User: The target is a nucleotidyltransferase domain-containing protein from Marispirochaeta.

Target sequence: MNAVLQYEEYIKQITDALQQIDPYKIILFGSAASGNLHEDSDIDIIVVLSNETIPQTYDEKMKLKLSVRRALREINKRVPIDTLTYTKKEYELILNNKNSFFREVDLTSRIIYEKAS

Starting minibinder: MTKEEAREEILKSIEKLKKLGRSNHRLNTRIYNLLKEYFGATEDYAEFGIDMTRQYLEVEGKSPEEIADFLVKFVEERQ

The two are predicted to dock like this:
């Protein structure tokens, strides 16, 4: 009970912190999404940013991923957070290609934020 | 520890992540520290390395050897 309430508090803090970088969708997956929490559990999230572009270089990809890490840095001092970061355009392509990882995530995940249409 | 030995430790950590099948803070921290201490990574580059390790291993299905080679090459190219 207490651990579940604490993780839900972290999820709210994560969602709020990410507003500053214009998220399109935030997806919780892994043990936190399934409720199978252990003392060494990471919070696993996919962050889809509203960007309509596909990064063309590792430096562009790094800039996006680091913007997410910077937004979460203070929370990440208290709980391990592991992120996968994509632009909206990248995410659309991944869904269209039926990637096996995203198929498995879709079965067990929670959407914790989705930008209104 | 030599750079060659540090690379092997990174590889072992990635192999453990693959066997585990999920993210692990202690293994990620090990990789982060090795990239910084033995390959000169900044904090930003080491953080990116951890993110790409997860993506390459779990989403793209790359081998631990391919990932270790990427991490070292990426960091050293940006010295």
């Amino acid at each position: 009970m207490n651990a579940v309430l604490q993780y839900e508090e972290y999820i709210k803090q994560i969602t709020d912190a990410l507003q500053q970088i214009d998220p399109y969708k935030i997806i919780l997956f892994g043990s936190a999404a399934s409720g199978n929490l252990h003392e060494d559990s990471d919070i696993d999230i996919i962050v889809v940013l509203s960007n309509e572009t596909i990064p063309q270089t590792y430096d562009e990809k790094m800039k996006l991923k680091l913007s997410v890490r910077r937004a979460l840095r203070e929370i990440n001092k208290r709980v391990p957070i592991d992120t996968l970061t994509y632009t909206k355009k990248e995410y659309e392509l991944i869904l269209n290609n039926k990637n096996s990882f995203f198929r498995e995530v879709d079965l067990t995940s929670r959407i914790i934020y989705e930008k209104a249409s | 520890m030599t750079k060659e030995e540090a690379r092997e430790e990174i590889l072992k950590s990635i192999e453990k992540l693959k066997k585990l099948g999920r993210s692990n803070h202690r293994l990620n921290t090990r990789i982060y520290n090795l990239l910084k201490e033995y390959f000169g990574a900044t904090e930003d580059y080491a953080e990116f390395g951890i993110d790409m390790t997860r993506q390459y291993l779990e989403v793209e299905g790359k081998s631990p050897e391919e990932i270790a080679d990427f991490l070292v090459k990426f960091v050293e190219e940006r010295q």

All structures and binding effects here are computed predictions, with no experimental measurements behind them.

What does R54S in the binder's third helix do?

Reply: Predicted binding is stronger, and this mutant becomes the reference. R54 lies against target F29 and L84 and forms a salt bridge with target D44. Serine trades these for a hydrogen bond to target D82, while binder D51 gains contact with target K65. A small polar residue may fit better here, even though binder E58 now sits near the like-charged target D82.

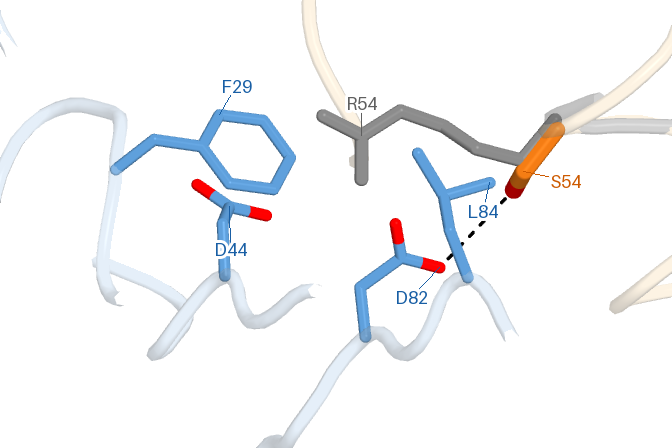
R54S beside target F29, D44, D82 and L84, with the old side chain gray, the new one orange and target residues blue. Throughout, dashed lines are the polar contacts of just the one model drawn; the text counts only contacts that most of the models share.

User: What about F48W, in the same helix?

Reply: This mutant is predicted to bind far more weakly. F48 nestles among target Y58, K61, M62 and K65, whereas the tryptophan mutant cannot be placed reliably. The double ring may be too large for that space.

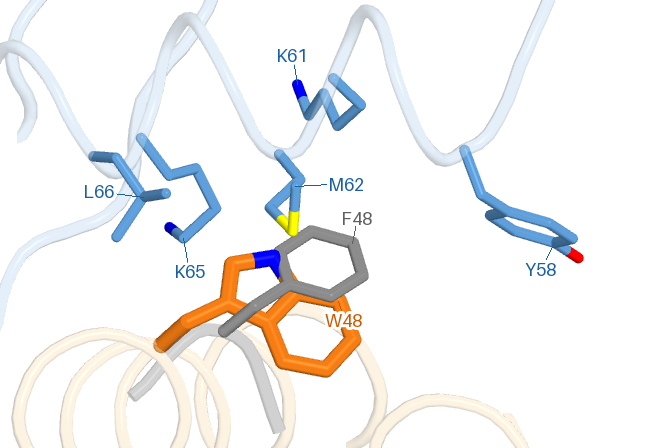
F48W among target Y58, K61, M62, K65 and L66.

User: And Y56L, further along that helix?

Reply: Predicted binding is weaker. Y56 hydrogen-bonds to target Y58, while leucine has no hydroxyl and makes no lasting target contact. Binder E47 also loses its packing against target R69. New contacts from binder M52 and F74 apparently do not compensate.

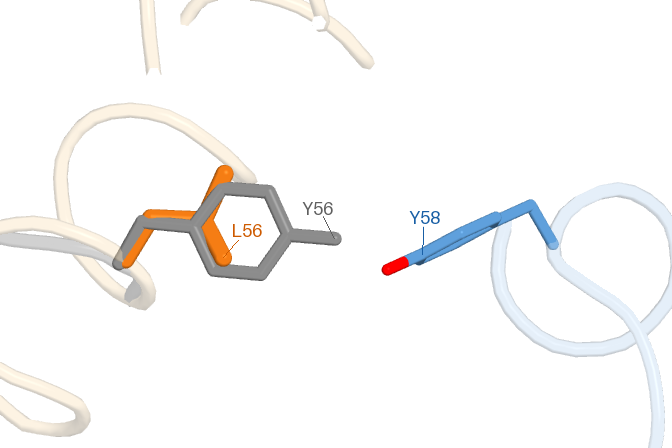
Y56L beside target Y58.

User: How does E58P fare?

Reply: It greatly weakens predicted binding. Binder E58 rests against target F101, close to the negative charge of target D82. Proline removes that repulsion, but no dependable complex emerges. Lacking a backbone amide hydrogen, it probably disturbs the third helix.

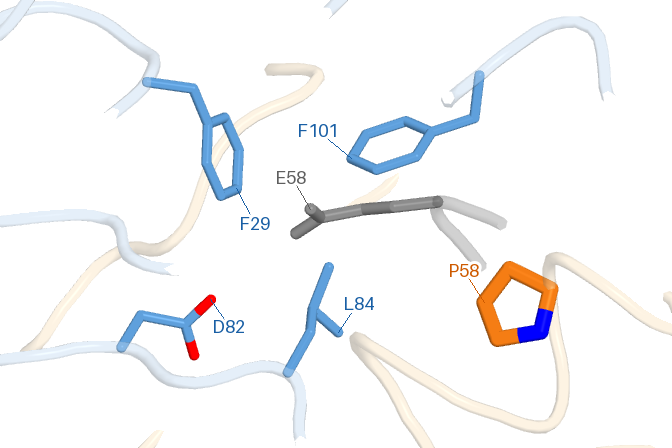
E58P laid onto the reference pose, with target F29, D82, L84 and F101.

User: What happens with S23T, in a binder loop?

Reply: The mutant is predicted to bind more weakly. Serine hydrogen-bonds to target D42 and D82, but threonine keeps only the D82 contacts, and binder V59 loses touch with target L84. The added methyl may restrict how the hydroxyl faces these acids.

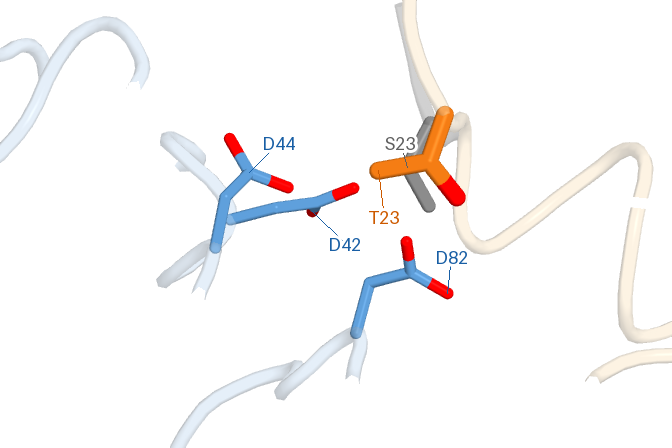
S23T near target D42, D44 and D82.

User: And R26Y, in the second helix?

Reply: Predicted binding is essentially unchanged, so the reference keeps R26. Neither side chain engages the target consistently, which probably explains why the swap is tolerated.

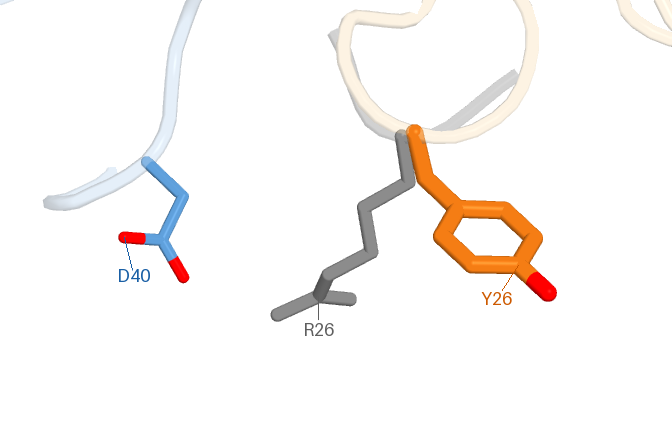
R26Y with target D40.

User: What does F48Y do?

Reply: Predicted binding is much weaker. The packing of F48 against target Y58, K61, M62 and K65 gives way to an uncertain placement of the binder. Tyrosine adds only a hydroxyl, suggesting little tolerance here for extra length or polarity.

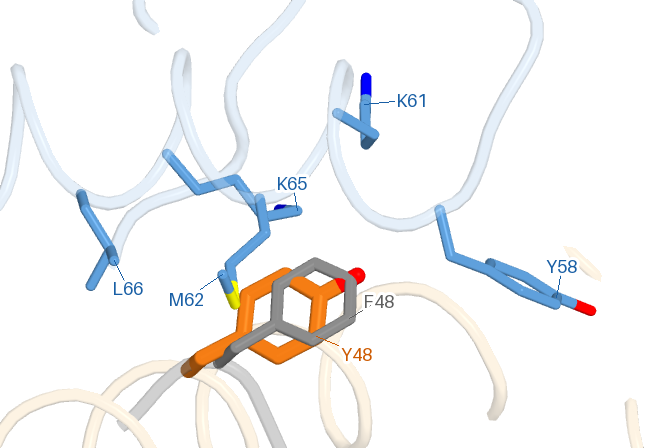
F48Y among target Y58, K61, M62, K65 and L66.

User: Suppose H25R, F48Y and E58H come together?

Reply: Together they are predicted to bind far more weakly. In the second helix, R25 keeps the histidine's contact with target P80 and adds a hydrogen bond to the backbone of target N76. However, Y48 loses target Y58 and K61, and H58 only grazes target F101. Binder Y56 and F74 also let go of target Y58. Disruption around that tyrosine is a plausible cause, though the individual effects are not separated here.

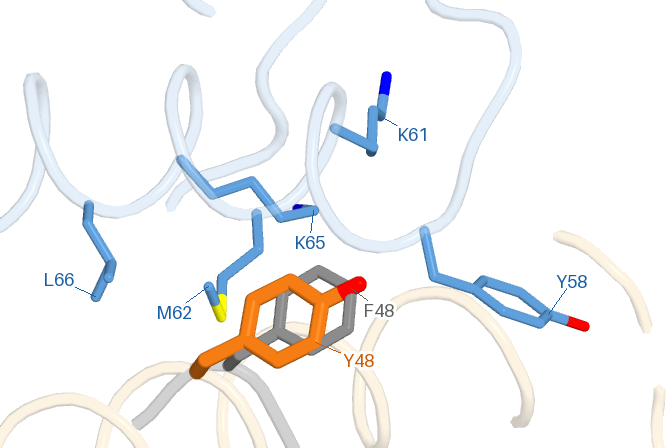
F48Y from the combined mutant, with target Y58, K61, M62, K65 and L66.

User: How about Q55R, in the third helix?

Reply: It makes predicted binding far weaker. Q55 hydrogen-bonds to target K65 and leans on target Y86. With arginine, the binder has no well-defined position, perhaps because a longer, positive side chain is repelled by that lysine.

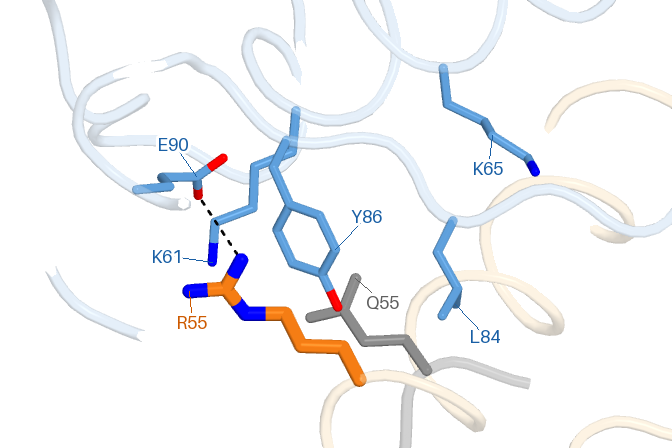
Q55R near target K61, K65, L84, Y86 and E90.

User: And D51E, one helical turn earlier?

Reply: This mutant is predicted to bind more tightly and becomes the reference, carrying R54S with it. D51 touches target K65 and forms a salt bridge with target R69. Glutamate pairs with K65 instead, packs against target T83 and L84, and hydrogen-bonds to T83 and the backbone of target T85. Its extra methylene seems to bring that target strand within reach, outweighing the lost contact between binder V59 and target L84.

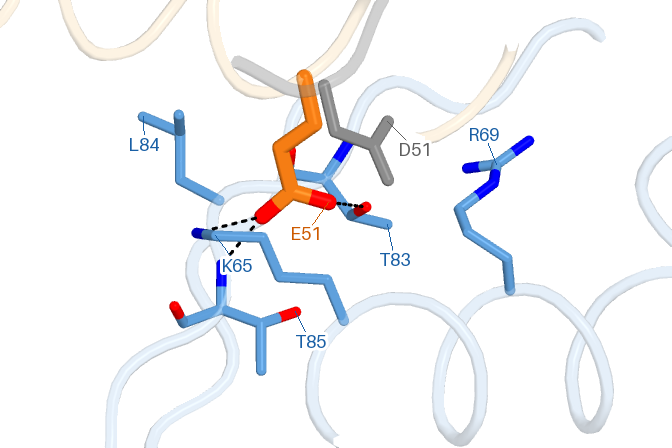
D51E with target K65, R69, T83, L84 and T85.

User: What does V59M do, late in that helix?

Reply: Predicted binding becomes much weaker. Valine sits against target F101 and F102, and its backbone hydrogen-bonds to target N99. Methionine yields no trustworthy arrangement, so this aromatic patch may need a compact side chain.

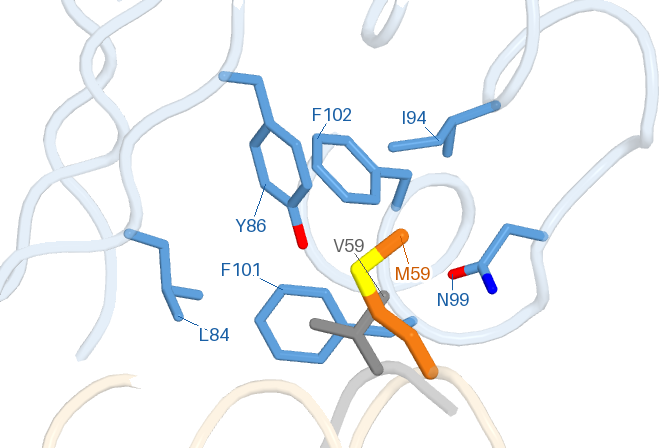
V59M laid onto the reference pose, with target L84, Y86, I94, N99, F101 and F102.

User: What about Q55E?

Reply: Predicted binding stays about the same, and Q55 is retained. Glutamate keeps the contact with target Y86 and turns the hydrogen bond to target K65 into a salt bridge. Binder E51 also gains a salt bridge with target R69, and binder M52 touches target K61. The cost of stripping water from a new charge may offset these gains.

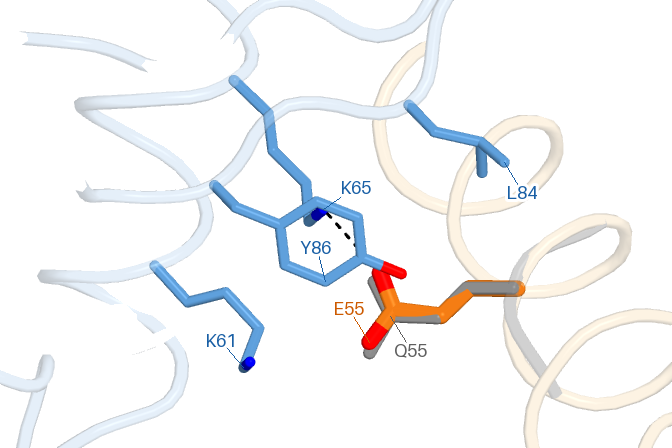
Q55E near target K61, K65, L84 and Y86.

User: How does E47K, also in the third helix, turn out?

Reply: It is predicted to bind far more weakly. E47 forms salt bridges with target R69 and R73, and with lysine the binding geometry becomes uncertain. Reversing the charge probably replaces attraction with repulsion.

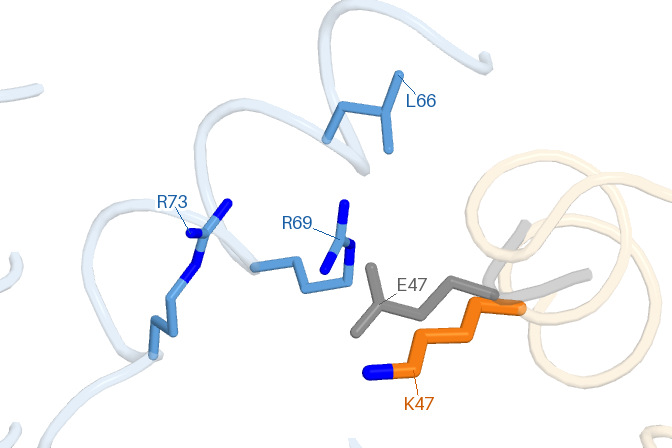
E47K beside target L66, R69 and R73.

User: And N24G, D44E and Y56W together?

Reply: Predicted binding is far weaker. In the reference, loop residue N24 brushes target D42, binder D44 touches target L66 and pairs with target R70, and Y56 hydrogen-bonds to target Y58. The mutant gives no reliable complex, so the contacts cannot show which mutation is responsible.

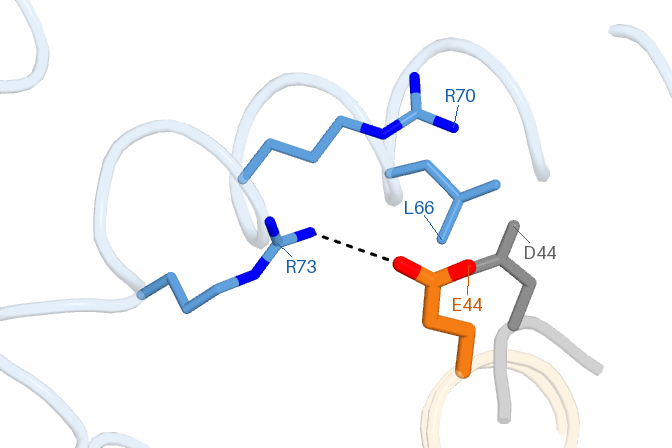
Binder D44E with target L66, R70 and R73.

User: What about D44S, E47Q and F48Q?

Reply: This combination is also predicted to bind much more weakly, and its position on the target is unresolved. It removes the negative charges facing target R69, R70 and R73, along with the ring beside target Y58 and M62. Any of these losses could contribute.

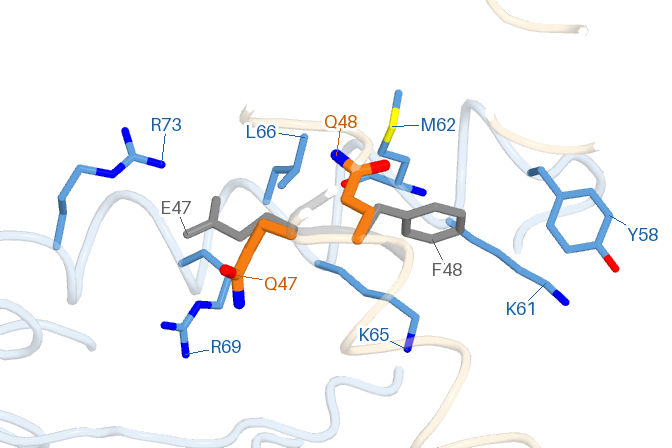
F48Q and E47Q laid onto the reference pose, with target Y58, M62, K65, R69 and R73 among the residues shown.

User: What happens with Y45D, G49L and K73N?

Reply: Predicted binding is stronger, and all three mutations join the reference. Y45 lies against target M62, which aspartate only skims. Binder positions 49, in the third helix, and 73, in the fourth, make no persistent target contact before or after, so the contacts do not explain the gain. Leucine favors helices more than glycine does and might steady the fold, but no single mutation can be credited.

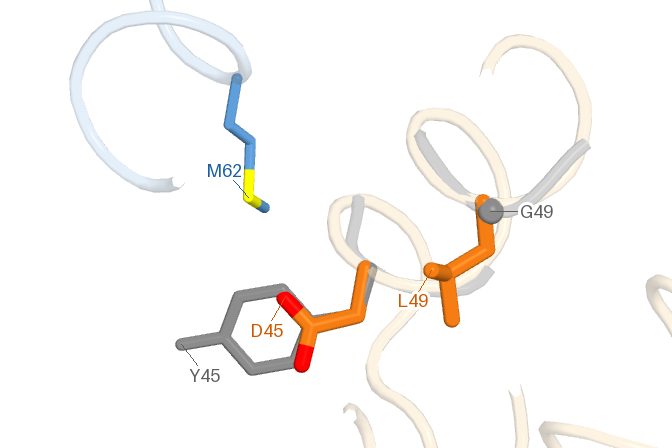
Y45D and G49L with target M62.

User: And N24R, E51T and E58L?

Reply: This mutant is predicted to bind more weakly. R24 gains a hydrogen bond from its backbone to target D42, and L58 keeps the contact with target F101. T51 touches target R69 but gives up the glutamate's links to target K65, T83, L84 and T85. That loss may outweigh new packing by binder V59 and F74, although E51T is not tested alone.

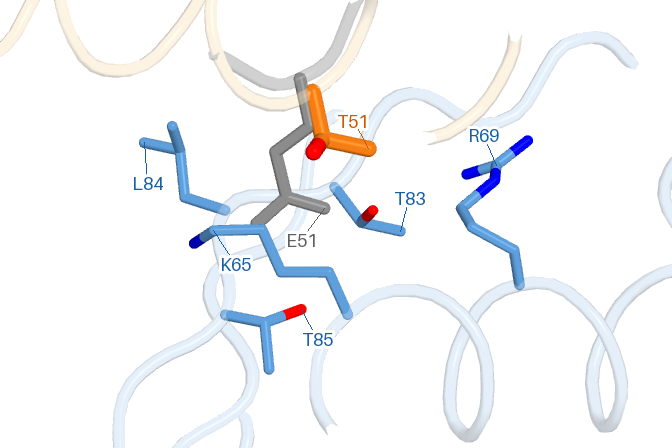
E51T with target K65, R69, T83, L84 and T85.

User: What does F48Y do in the current reference?

Reply: Predicted binding is again far weaker. Y48 still meets target K61, M62 and K65 but loses target Y58. The hydrogen bonds from binder Q55 to target K65 and from binder Y56 to target Y58 also disappear, suggesting that the added hydroxyl unsettles neighboring contacts.

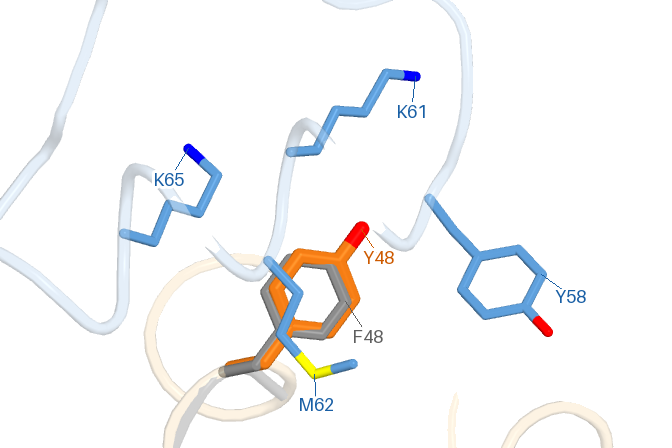
F48Y among target Y58, K61, M62 and K65.

User: Which design is best overall?

Reply: The design carrying Y45D, G49L, D51E, R54S and K73N is predicted to bind far more tightly than the starting minibinder, and its interface is modelled with confidence.

Final sequence: MTKEEAREEILKSIEKLKKLGRSNHRLNTRIYNLLKEYFGATEDDAEFLIEMTSQYLEVEGKSPEEIADFLVNFVEERQ

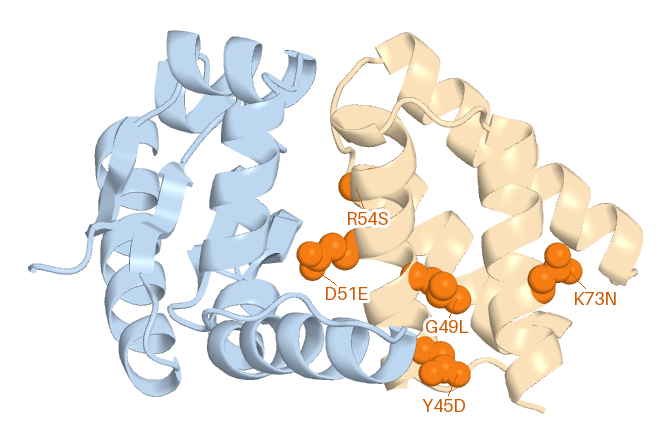
The final complex, with the target pale blue, the binder pale orange and side chains that differ from the start as orange spheres.

User: What does this target want from a binder?

Reply: The predictions favor a binder helix that sets F48 among target Y58, K61, M62 and K65, and a compact V59 against target F101 and F102. Target Y58 is further held by a hydrogen bond from binder Y56 and packing from binder F70 and F74.

They also favor acids facing the target's positive residues: binder D44 toward R70, binder E47 toward R69 and R73, and binder E51 toward K65, with enough length to reach target T83 and T85. Binder position 55 accepts glutamine or glutamate. Near target D82, serine is preferred over threonine at binder position 23 and over arginine at 54.

The predictions argue against tyrosine or tryptophan at binder position 48, positive charge at 47 or 55, leucine at 56, proline at 58 and methionine at 59.